The target was a carbohydrate kinase PfkB domain-containing protein from Bacteria candidate phyla, and the sequence used may represent just one domain of it.

Target sequence: MNGSVPDFVTVGHVTLDRIAGAIRPGGAAYYAALAAHRLGLRVGLVTSCGPDFPEAAFPDDVAVVKVDAARTTIFEHSRSPAGRVLRLVARAGDLDADDLPAPWRQAPLALLCPVAGEVDPLLAACFADGSLGVLPQGWMREREPEGTIAPRLWEDATLVLPHTQLLVVSEEDVAPFGGAALEWFQRVPVAAVTRGARGGTLFVNGEAYDVAPDPAVERDATGAGDVFAAVLLVEYHRWADPWEAAAAAACAAAASVEGLGATTLPDQGALDARLAAYRARLGG

Starting binder, an 86-residue minibinder: EMNEYVRRKFKQFVKQLQRLQRMSANGEDPEEIREELDELEEGFEEFEEEYEDNVDDDEDDPEEIRRIRRIFRHIRELLRKFREAQ

Predicted structure:
Amino acid sequence: MNGSVPDFVTVGHVTLDRIAGAIRPGGAAYYAALAAHRLGLRVGLVTSCGPDFPEAAFPDDVAVVKVDAARTTIFEHSRSPAGRVLRLVARAGDLDADDLPAPWRQAPLALLCPVAGEVDPLLAACFADGSLGVLPQGWMREREPEGTIAPRLWEDATLVLPHTQLLVVSEEDVAPFGGAALEWFQRVPVAAVTRGARGGTLFVNGEAYDVAPDPAVERDATGAGDVFAAVLLVEYHRWADPWEAAAAAACAAAASVEGLGATTLPDQGALDARLAAYRARLGG
Amino acid sequence: EMNEYVRRKFKQFVKQLQRLQRMSANGEDPEEIREELDELEEGFEEFEEEYEDNVDDDEDDPEEIRRIRRIFRHIRELLRKFREAQ
């Protein structure tokens, strides 16, 4: 067991996503881990899952701390006249500071990625020297008795945001909460709201800037926001330029949707090439 | 060469501010935080002056200058907001 500190730590459930009769590995922490790994970073993942999660879903050199559970978190995706419906079929275990290896507290980058309320918000305080990103969607979900996921206001934002350098949400996840979400964007150095093929909005010190989409032939949009968040965090850490970091994140998200699951995540060279083309289209 | 030096300095300032933000979030000594913030602000002001003294309007890329000045504004605003929150 090596004791090296990862460059990038993700915390959250891996999932099995049931979509149109198919089952695929997923979860915000899964996509974020693979995105950072494709960019050449040493990645650590703290998760909980059952024996039903395929061990081959990760490269051998991603360090996984697994809290054993009876079942992996399972989301079933379906459609209704009102749009997409998400149902939580099974849920793995909670994750807290005891699950985080002590050396990993020194990681320069960390991303909290709850999908089902599993991440203890006090983990936000555990990364003393690192840049912390947060994808809060899993704290904004309530499971109704039949398993359907409904929106819930993020109750622990005041515990998490003081430690947070980067906050990423989707427009769909925050739409029910209107002005509350705007207040979150004012409390962090950098935030982003993603809108899929319509691009997004970057907030720098609370000021809004448009993020143009990078055109893509969409095959599978799953995980695009998670890829966006991971790349935004990495690039902002590298260069302190949130506008260029958001451009890179948009390009990485676009690349990710062109294949099923995580199969088209870009390496650094592919990302750089895509970003150069993106910047040329926008006039420089 | 100046571009790489400037970007390395920005990364250093952002990292130092992130450390102060965590100290504050964890309830550490307010006097120590203020002293470190004073030093960080002074160093940032010196760095901004150094950059502006060395900018060559005739030779340097205008878009790069605008981009760098935008990052200076971003970090200055982070520092201002942090101080006001103390």
């Amino acid at each position: 067991m090596n004791g090296s500190v990862p460059d990038f730590v993700t915390v959250g459930h891996v999932t099995l996503d049931r979509i149109a009769g198919a089952i695929r590995p997923g979860g915000a922490a899964y996509y974020a881990a693979l995105a950072a790994h494709r960019l050449g970073l040493r990645v650590g993942l703290v998760t909980s899952c059952g024996p039903d999660f395929p061990e081959a879903a990760f490269p051998d050199d991603v360090a996984v701390v697994k809290v054993d559970a009876a079942r992996t978190t399972i989301f079933e995706h379906s459609r209704s006249p009102a749009g997409r419906v998400l149902r939580l079929v099974a849920r793995a275990g909670d994750l807290d500071a005891d699950d985080l290896p002590a050396p990993w507290r020194q990681a320069p980058l960390a991303l909290l990625c709850p999908v089902a309320g599993e991440v203890d918000p006090l983990l936000a305080a555990c990364f003393a020297d690192g840049s912390l990103g947060v994808l809060p969607q899993g704290w904004m979900r309530e499971r109704e008795p039949e398993g359907t996921i409904a929106p819930r206001l993020w109750e622990d934002a005041t515990l998490v945001l003081p430690h947070t350098q980067l906050l990423v949400v989707s427009e769909e996840d925050v739409a029910p909460f209107g002005g509350a979400a705007l207040e979150w964007f004012q409390r962090v150095p950098v935030a982003a709201v993603t809108r899929g093929a319509r691009g997004g909005t970057l907030f720098v010190n609370g000021e809004a800037y448009d993020v143009a989409p990078d055109p893509a032939v969409e095959r599978d949009a799953t995980g695009a926001g998670d890829v966006f968040a991971a790349v935004l965090l990495v690039e902002y850490h590298r260069w302190a330029d949130p506008w260029e970091a958001a451009a890179a994140a948009a390009c990485a998200a676009a690349a990710s949707v062109e294949g099923l699951g995580a199969t088209t995540l870009p390496d650094q060279g592919a990302l750089d090439a895509r970003l150069a083309a993106y910047r040329a289209r926008l006039g420089g | 060469e100046m571009n790489e030096y400037v970007r390395r300095k920005f990364k250093q300032f952002v990292k130092q501010l992130q450390r102060l933000q965590r100290m504050s979030a964890n309830g550490e000594d307010p006097e120590e935080i203020r002293e470190e913030l004073d030093e960080l602000e002074e160093g940032f002001e010196e760095f901004e002056e150094e950059y502006e003294d060395n900018v060559d309007d005739d030779e340097d890329d205008p878009e790069e200058i605008r981009r760098i000045r935008r990052i200076f504004r971003h970090i200055r605003e982070l520092l201002r907001k942090f101080r006001e929150a103390q």

The site on the target combined a stretch running from helix into loop (A124 to G130), the neighboring S131, P162, H163 and Q165, a patch formed by P189, V204 and N205, and a helix-loop-helix segment from Y236 to E244. The binder met it with helices 1 and 3. All structures and binding effects described here were computed, and none was measured. Each mutant was built on the parent, meaning the best design up to that point, and compared with it.

## E63M

With E63M adopted, the target was predicted to be held about equally tightly. Binder position 63, in helix 3, only grazed target G284 as either glutamate or methionine. Trading a charge for a hydrophobic side chain probably mattered little so far out on the rim, and the parent was kept.

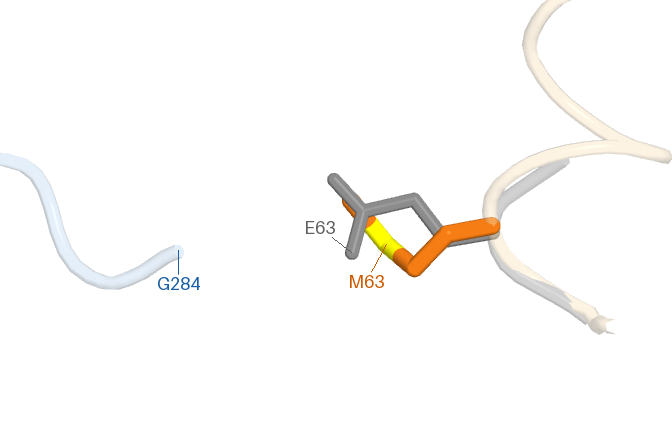
E63M beside target G284, with the old side chain in gray, the new one in orange and the target's residues in blue. Each close-up shows one of several predicted models, with close polar atoms joined by dashes; the text counts only contacts that most of the models share.

## K81R

As for K81R, the mutant was predicted to bind much like the parent. The binder's helix 3 lysine had hydrogen-bonded to the backbone of target N205. Arginine kept that bond, rested against N205 and also bonded to the backbone of target Q186, as its broad guanidinium group allows. The added contacts brought no evident benefit, so K81 stayed.

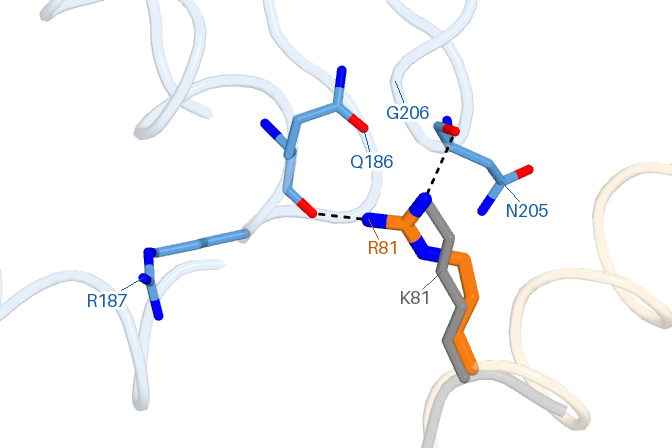
K81R with target Q186, R187, N205 and G206.

## V14L

For V14L, predicted binding was lower. The binder's helix 1 valine had lightly brushed target Y236 and A240, whereas leucine lay against Y236 and P242 and made a backbone hydrogen bond to N205. The whole binder moved, however. Its R7 gained contacts with target H237, R238 and A240, but its Q18 lost target S131 and Q165, and its R22 lost the bond to the F127 backbone. The local gains apparently did not pay for that rearrangement, and leucine was dropped.

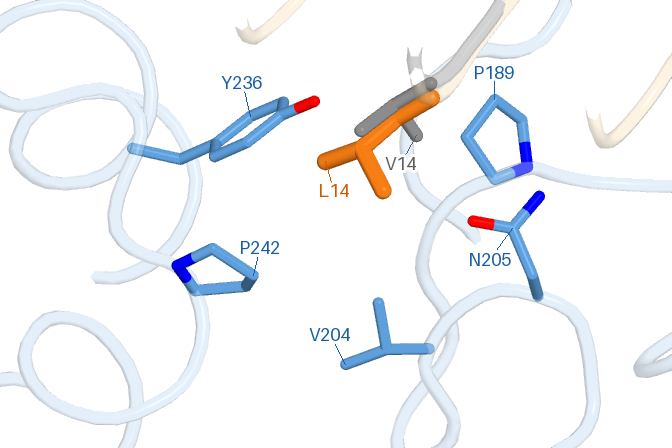
V14L with target P189, N205, Y236 and P242, the old binder overlaid on the new pose.

## I71Y

Predicted affinity after I71Y was greatly reduced. The isoleucine in binder helix 3 had sat against target D241. With tyrosine, the binder could not be placed reliably, so no new contacts could be read. A large, rigid ring may not have fitted there, though this remained a guess. The parent was retained.

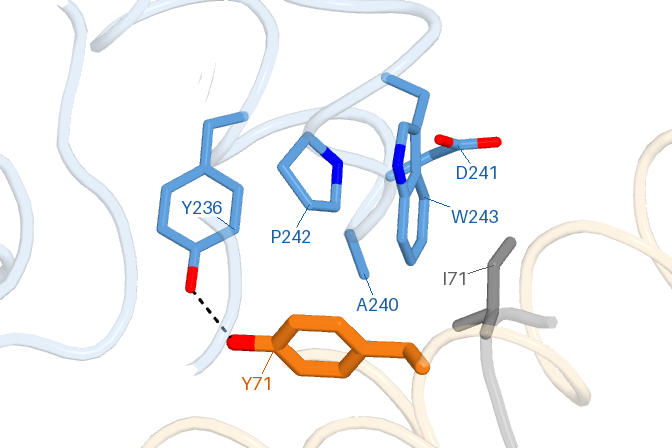
I71Y with target Y236 and A240 to W243.

## K11D

The computed affinity conferred by K11D trailed the parent's by a wide margin. The binder's helix 1 lysine had leaned on target H237, while aspartate only skimmed Q165 in a displaced complex. Binder R7 and F10 picked up target R238 and A240, but binder Q18 lost Q165, and R22 lost its bonds to the F127 and G130 backbone. Shortening the side chain and reversing its charge may both have unsettled helix 1. The replacement was discarded.

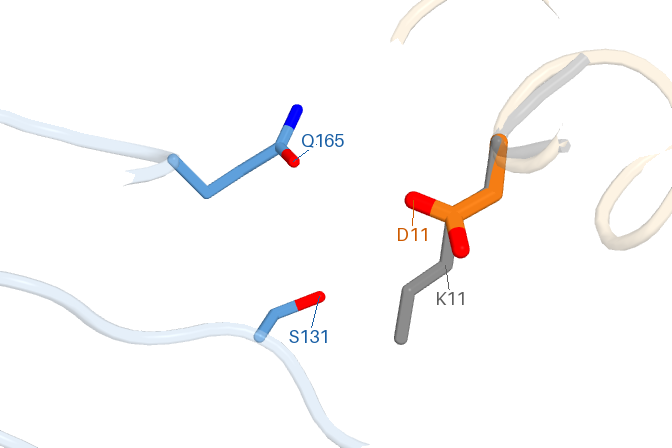
K11D with target S131 and Q165, the old binder overlaid on the new pose.

## K81T

The K81T mutant's predicted affinity was maintained. The short threonine made no lasting contact with the target, giving up lysine's bond to the N205 backbone, and binder L78 also lost touch with N205. Together with K81R, this suggested that bonds from position 81 contributed little. The parent remained in place.

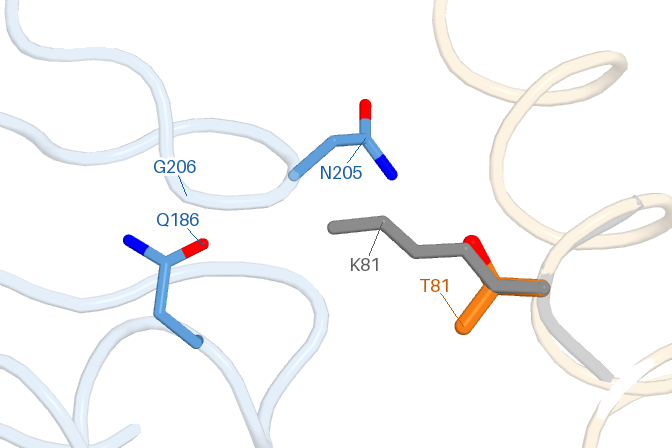
K81T with target Q186, N205 and G206.

## R67K/I71M

With R67K/I71M adopted, the target was expected to be held far more weakly. In binder helix 3, R67 had been in marginal contact with target D241 and E244, and lysine formed a salt bridge with E244. Methionine at 71 extended isoleucine's contact with D241 to target A240, P242 and W243. Meanwhile, binder Q18 lost its hydrogen bond to target S131.

The richer local contacts did not explain so large a drop. Position 71 was a suspect in light of I71Y, but neither replacement was tested alone, and neither was kept.

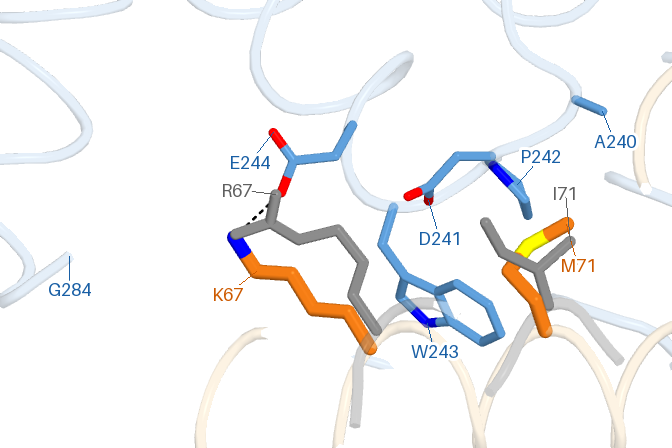
R67K/I71M with target A240 to E244 and G284.

## K11M/L78V

As for K11M/L78V, the mutant was predicted to bind much more loosely. Methionine at binder position 11 lay against target Y236 and A240 instead of H237. In helix 3, L78 had covered target P189 and N205, but the shorter valine reached only N205.

The binder settled differently, with its R7 against target H237 and its V14 against P189. Its Q18 left target S131 and Q165 for the T164 backbone, and its R22 lost the bond to the F127 backbone. As with K11D, movement accompanied the loss of lysine, although L78V could have contributed. Both were set aside.

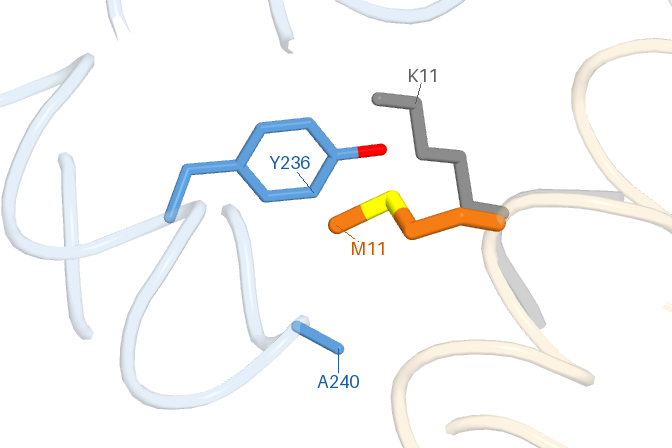
K11M with target Y236 and A240, the old binder overlaid on the new pose.

## N26L

For N26L, predicted binding held steady. Asparagine and leucine at this binder helix 1 position both made only glancing contact with target A125 and H163. The leucine probably buried too little surface to matter, and the parent was kept.

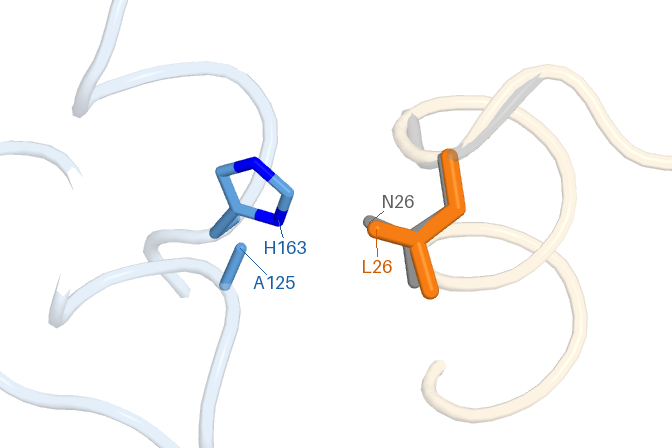
N26L with target A125 and H163.

## A25N/L78V

Predicted affinity after A25N/L78V was reduced. The binder's helix 1 alanine had nestled against target P162 and H163. Asparagine kept those contacts and added hydrogen bonds to H163 and the P162 backbone. Valine at 78 scarcely reached target P189 and N205, while binder H74 gained contact with P189.

Poorer coverage by valine was a plausible cause, as was the cost of stripping water from asparagine. The two could not be separated, and neither was carried forward.

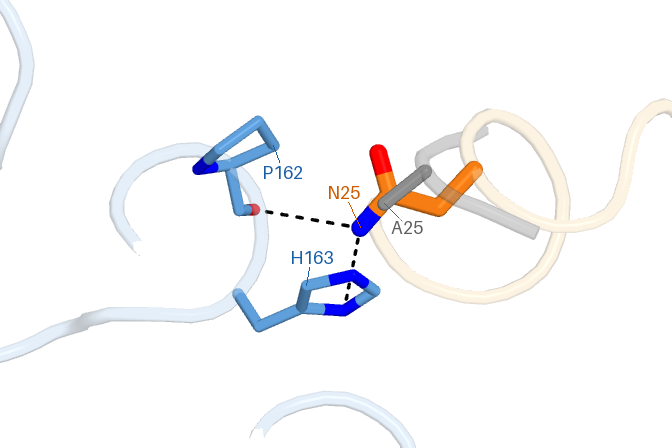
A25N with target P162 and H163.

## A25L/N26E

The computed affinity conferred by A25L/N26E roughly equaled the parent's. Leucine at binder position 25 met target P162 and H163 as alanine had, and glutamate at 26 gave up asparagine's faint contacts. Binder R22 lost its bonds to the target's F127 and G130 backbone, and binder L78 lost N205. Position 25 therefore seemed to have room for more than alanine, and those R22 bonds appeared dispensable here. The parent was unchanged.

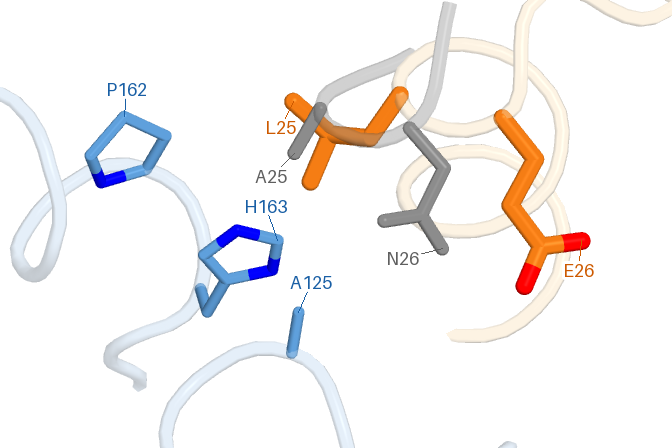
A25L/N26E with target A125, P162 and H163.

## R7L/Q21M

The R7L/Q21M mutant's predicted affinity increased. Both positions lay in binder helix 1. Leucine at 7 rested against target W239, as arginine had. Methionine at 21 exchanged glutamine's hydrogen bond to target Q165 for nonpolar contact with Q165 and P189. Binder R22 lost its bond to the target's G130 backbone.

Tryptophan and proline rings offer hydrophobic surfaces, which plausibly suited the new side chains, though the gain could not be assigned to either one. This mutant became the parent.

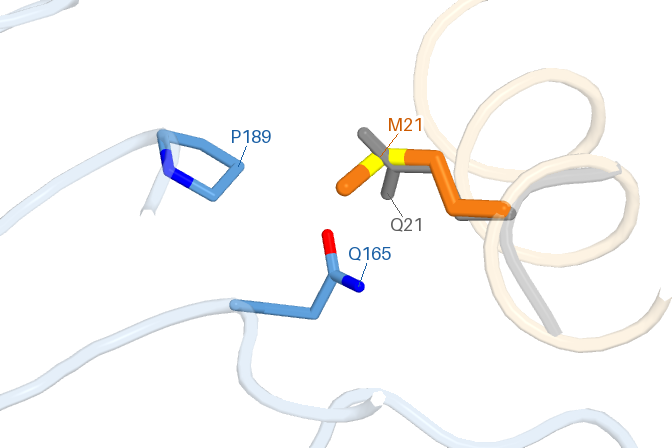
Q21M with target Q165 and P189.

## F10W/V14M

With F10W/V14M adopted, the target was predicted to be held far more weakly. In binder helix 1, F10 had just reached target A240, and tryptophan pressed against both Y236 and A240. V14 sat against target Y236 in this parent, but methionine only grazed Y236 and Q165.

Binder K15 gained target D129 and binder H74 gained P189, while the binder's K11, M21 and H74 lost target R238, P189 and W243, respectively. Two enlarged side chains a turn apart may have competed for space near Y236. The pair was rejected without either being isolated.

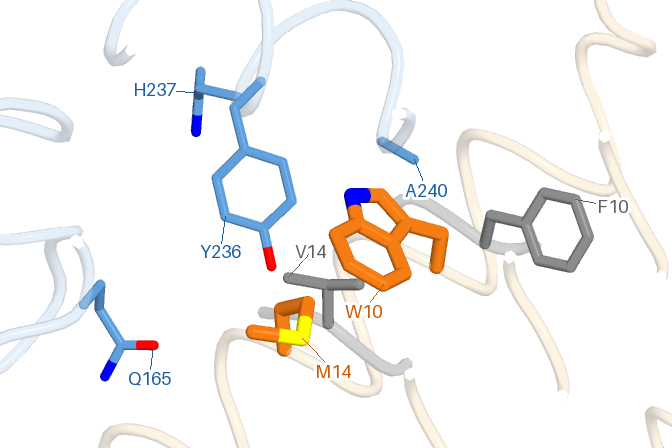
F10W/V14M with target Q165, Y236, H237 and A240.

## L78M

As for L78M, the mutant was predicted to bind more tightly. Leucine in binder helix 3 had contacted target P189 and N205, whereas methionine contacted only P189. The contacts alone did not explain the gain. A long, flexible side chain may have fitted the proline ring better, which would also agree with the poor showing of both mutants carrying the short valine. This mutant became the parent.

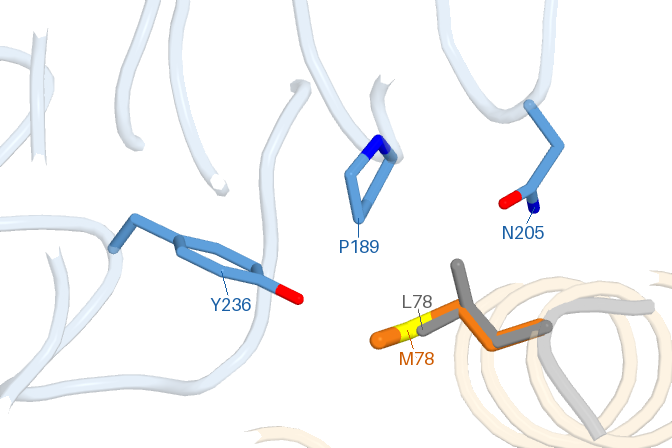
L78M with target P189, N205 and Y236.

## M2F

For M2F, predicted binding was steady. The residue lay in a loop at the binder's N-terminus and merely brushed target W239 before and after. Phenylalanine seemingly did not come close enough to benefit from ring stacking, and M2 stayed.

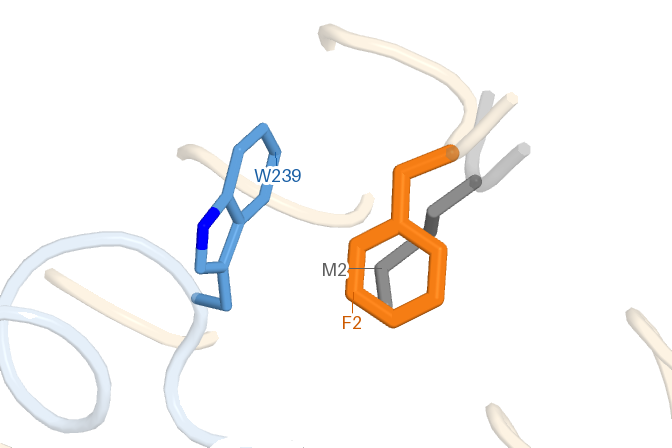
M2F with target W239.

## V14Y

Predicted affinity after V14Y was essentially unchanged. Tyrosine kept the binder valine's contact with target Y236, added A240 and hydrogen-bonded to its backbone. Binder F10, Q18 and H74 gained packing with target A240, S131 and P189, respectively, while binder K11 lost R238 and H74 no longer rested against Y236.

Gains and losses may have canceled. Since tyrosine was tolerated, size alone could not account for the results with leucine and methionine here. The parent kept V14.

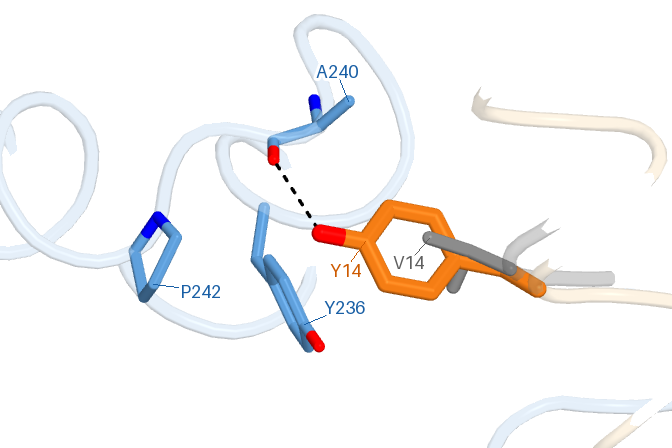
V14Y with target Y236, A240 and P242.

## Q12E/R22N

The computed affinity conferred by Q12E/R22N trailed the parent's. Position 12 in binder helix 1 had no persistent target contact in either form. In this parent, R22 lay against target F127 and hydrogen-bonded to the backbone of A124, F127 and H163. The shorter asparagine contacted only A128, bonding to its backbone. Binder Q18 and R67 gained packing with target S131 and E244, while binder V14 lost Y236.

Losing arginine's reach and hydrogen-bond donors was the likelier cause, although an effect of Q12E could not be excluded. Neither replacement was kept.

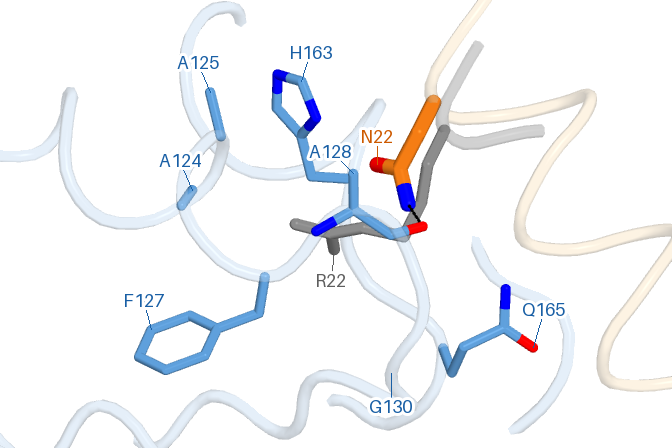
R22N with target A124, F127, A128 and H163.

## The resulting design

The best design overall carried R7L/Q21M/L78M. It was predicted to bind better than the starting binder, and its interface was modelled with confidence.

Final sequence: EMNEYVLRKFKQFVKQLQRLMRMSANGEDPEEIREELDELEEGFEEFEEEYEDNVDDDEDDPEEIRRIRRIFRHIREMLRKFREAQ

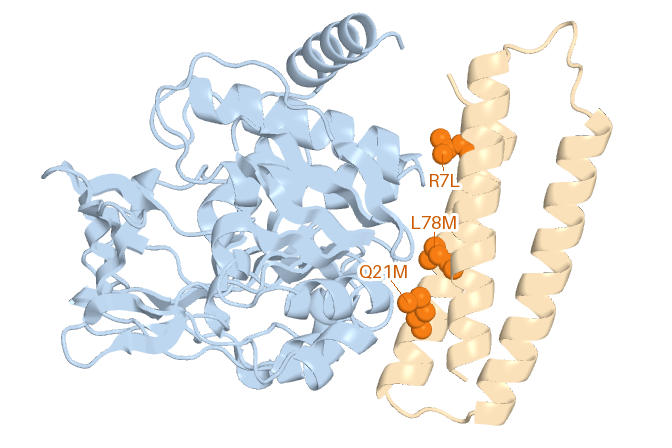
The whole final complex, with the target in pale blue, the binder in pale orange and the side chains that differ from the start as orange spheres.

## What the predictions favored

The predictions favored hydrophobic side chains against the target's exposed rings: binder M21 and M78 on target P189, and binder L7 on W239. Only M78 was shown to help on its own.

They also favored keeping the residues around this core. In binder helix 1, these were lysine at 11 against target R238, valine at 14 against Y236 (tyrosine was tolerated), and probably a long hydrogen-bond donor at 22 for the target backbone near F127. In helix 3, isoleucine at 71 against target D241 fared better than either mutant that replaced it.

Other binder contacts belonged to the final interface but were never varied alone. Q18 bonded to target S131, A25 met P162 and H163, R67 formed a salt bridge with D241, R70 lay against W243, and E77 against N205. H74 sat among target V204, Y236, P242 and W243, bonding to N205 and Y236. Binder positions 2, 26, 63 and 81 were indifferent to the replacements tried.

The predictions disfavored K11D, V14L and I71Y individually, and the pairs R67K/I71M, K11M/L78V, A25N/L78V, F10W/V14M and Q12E/R22N. Extra hydrogen bonds or a new salt bridge did not by themselves signal better predicted binding, and every mutant that moved the binder from its seat fared worse.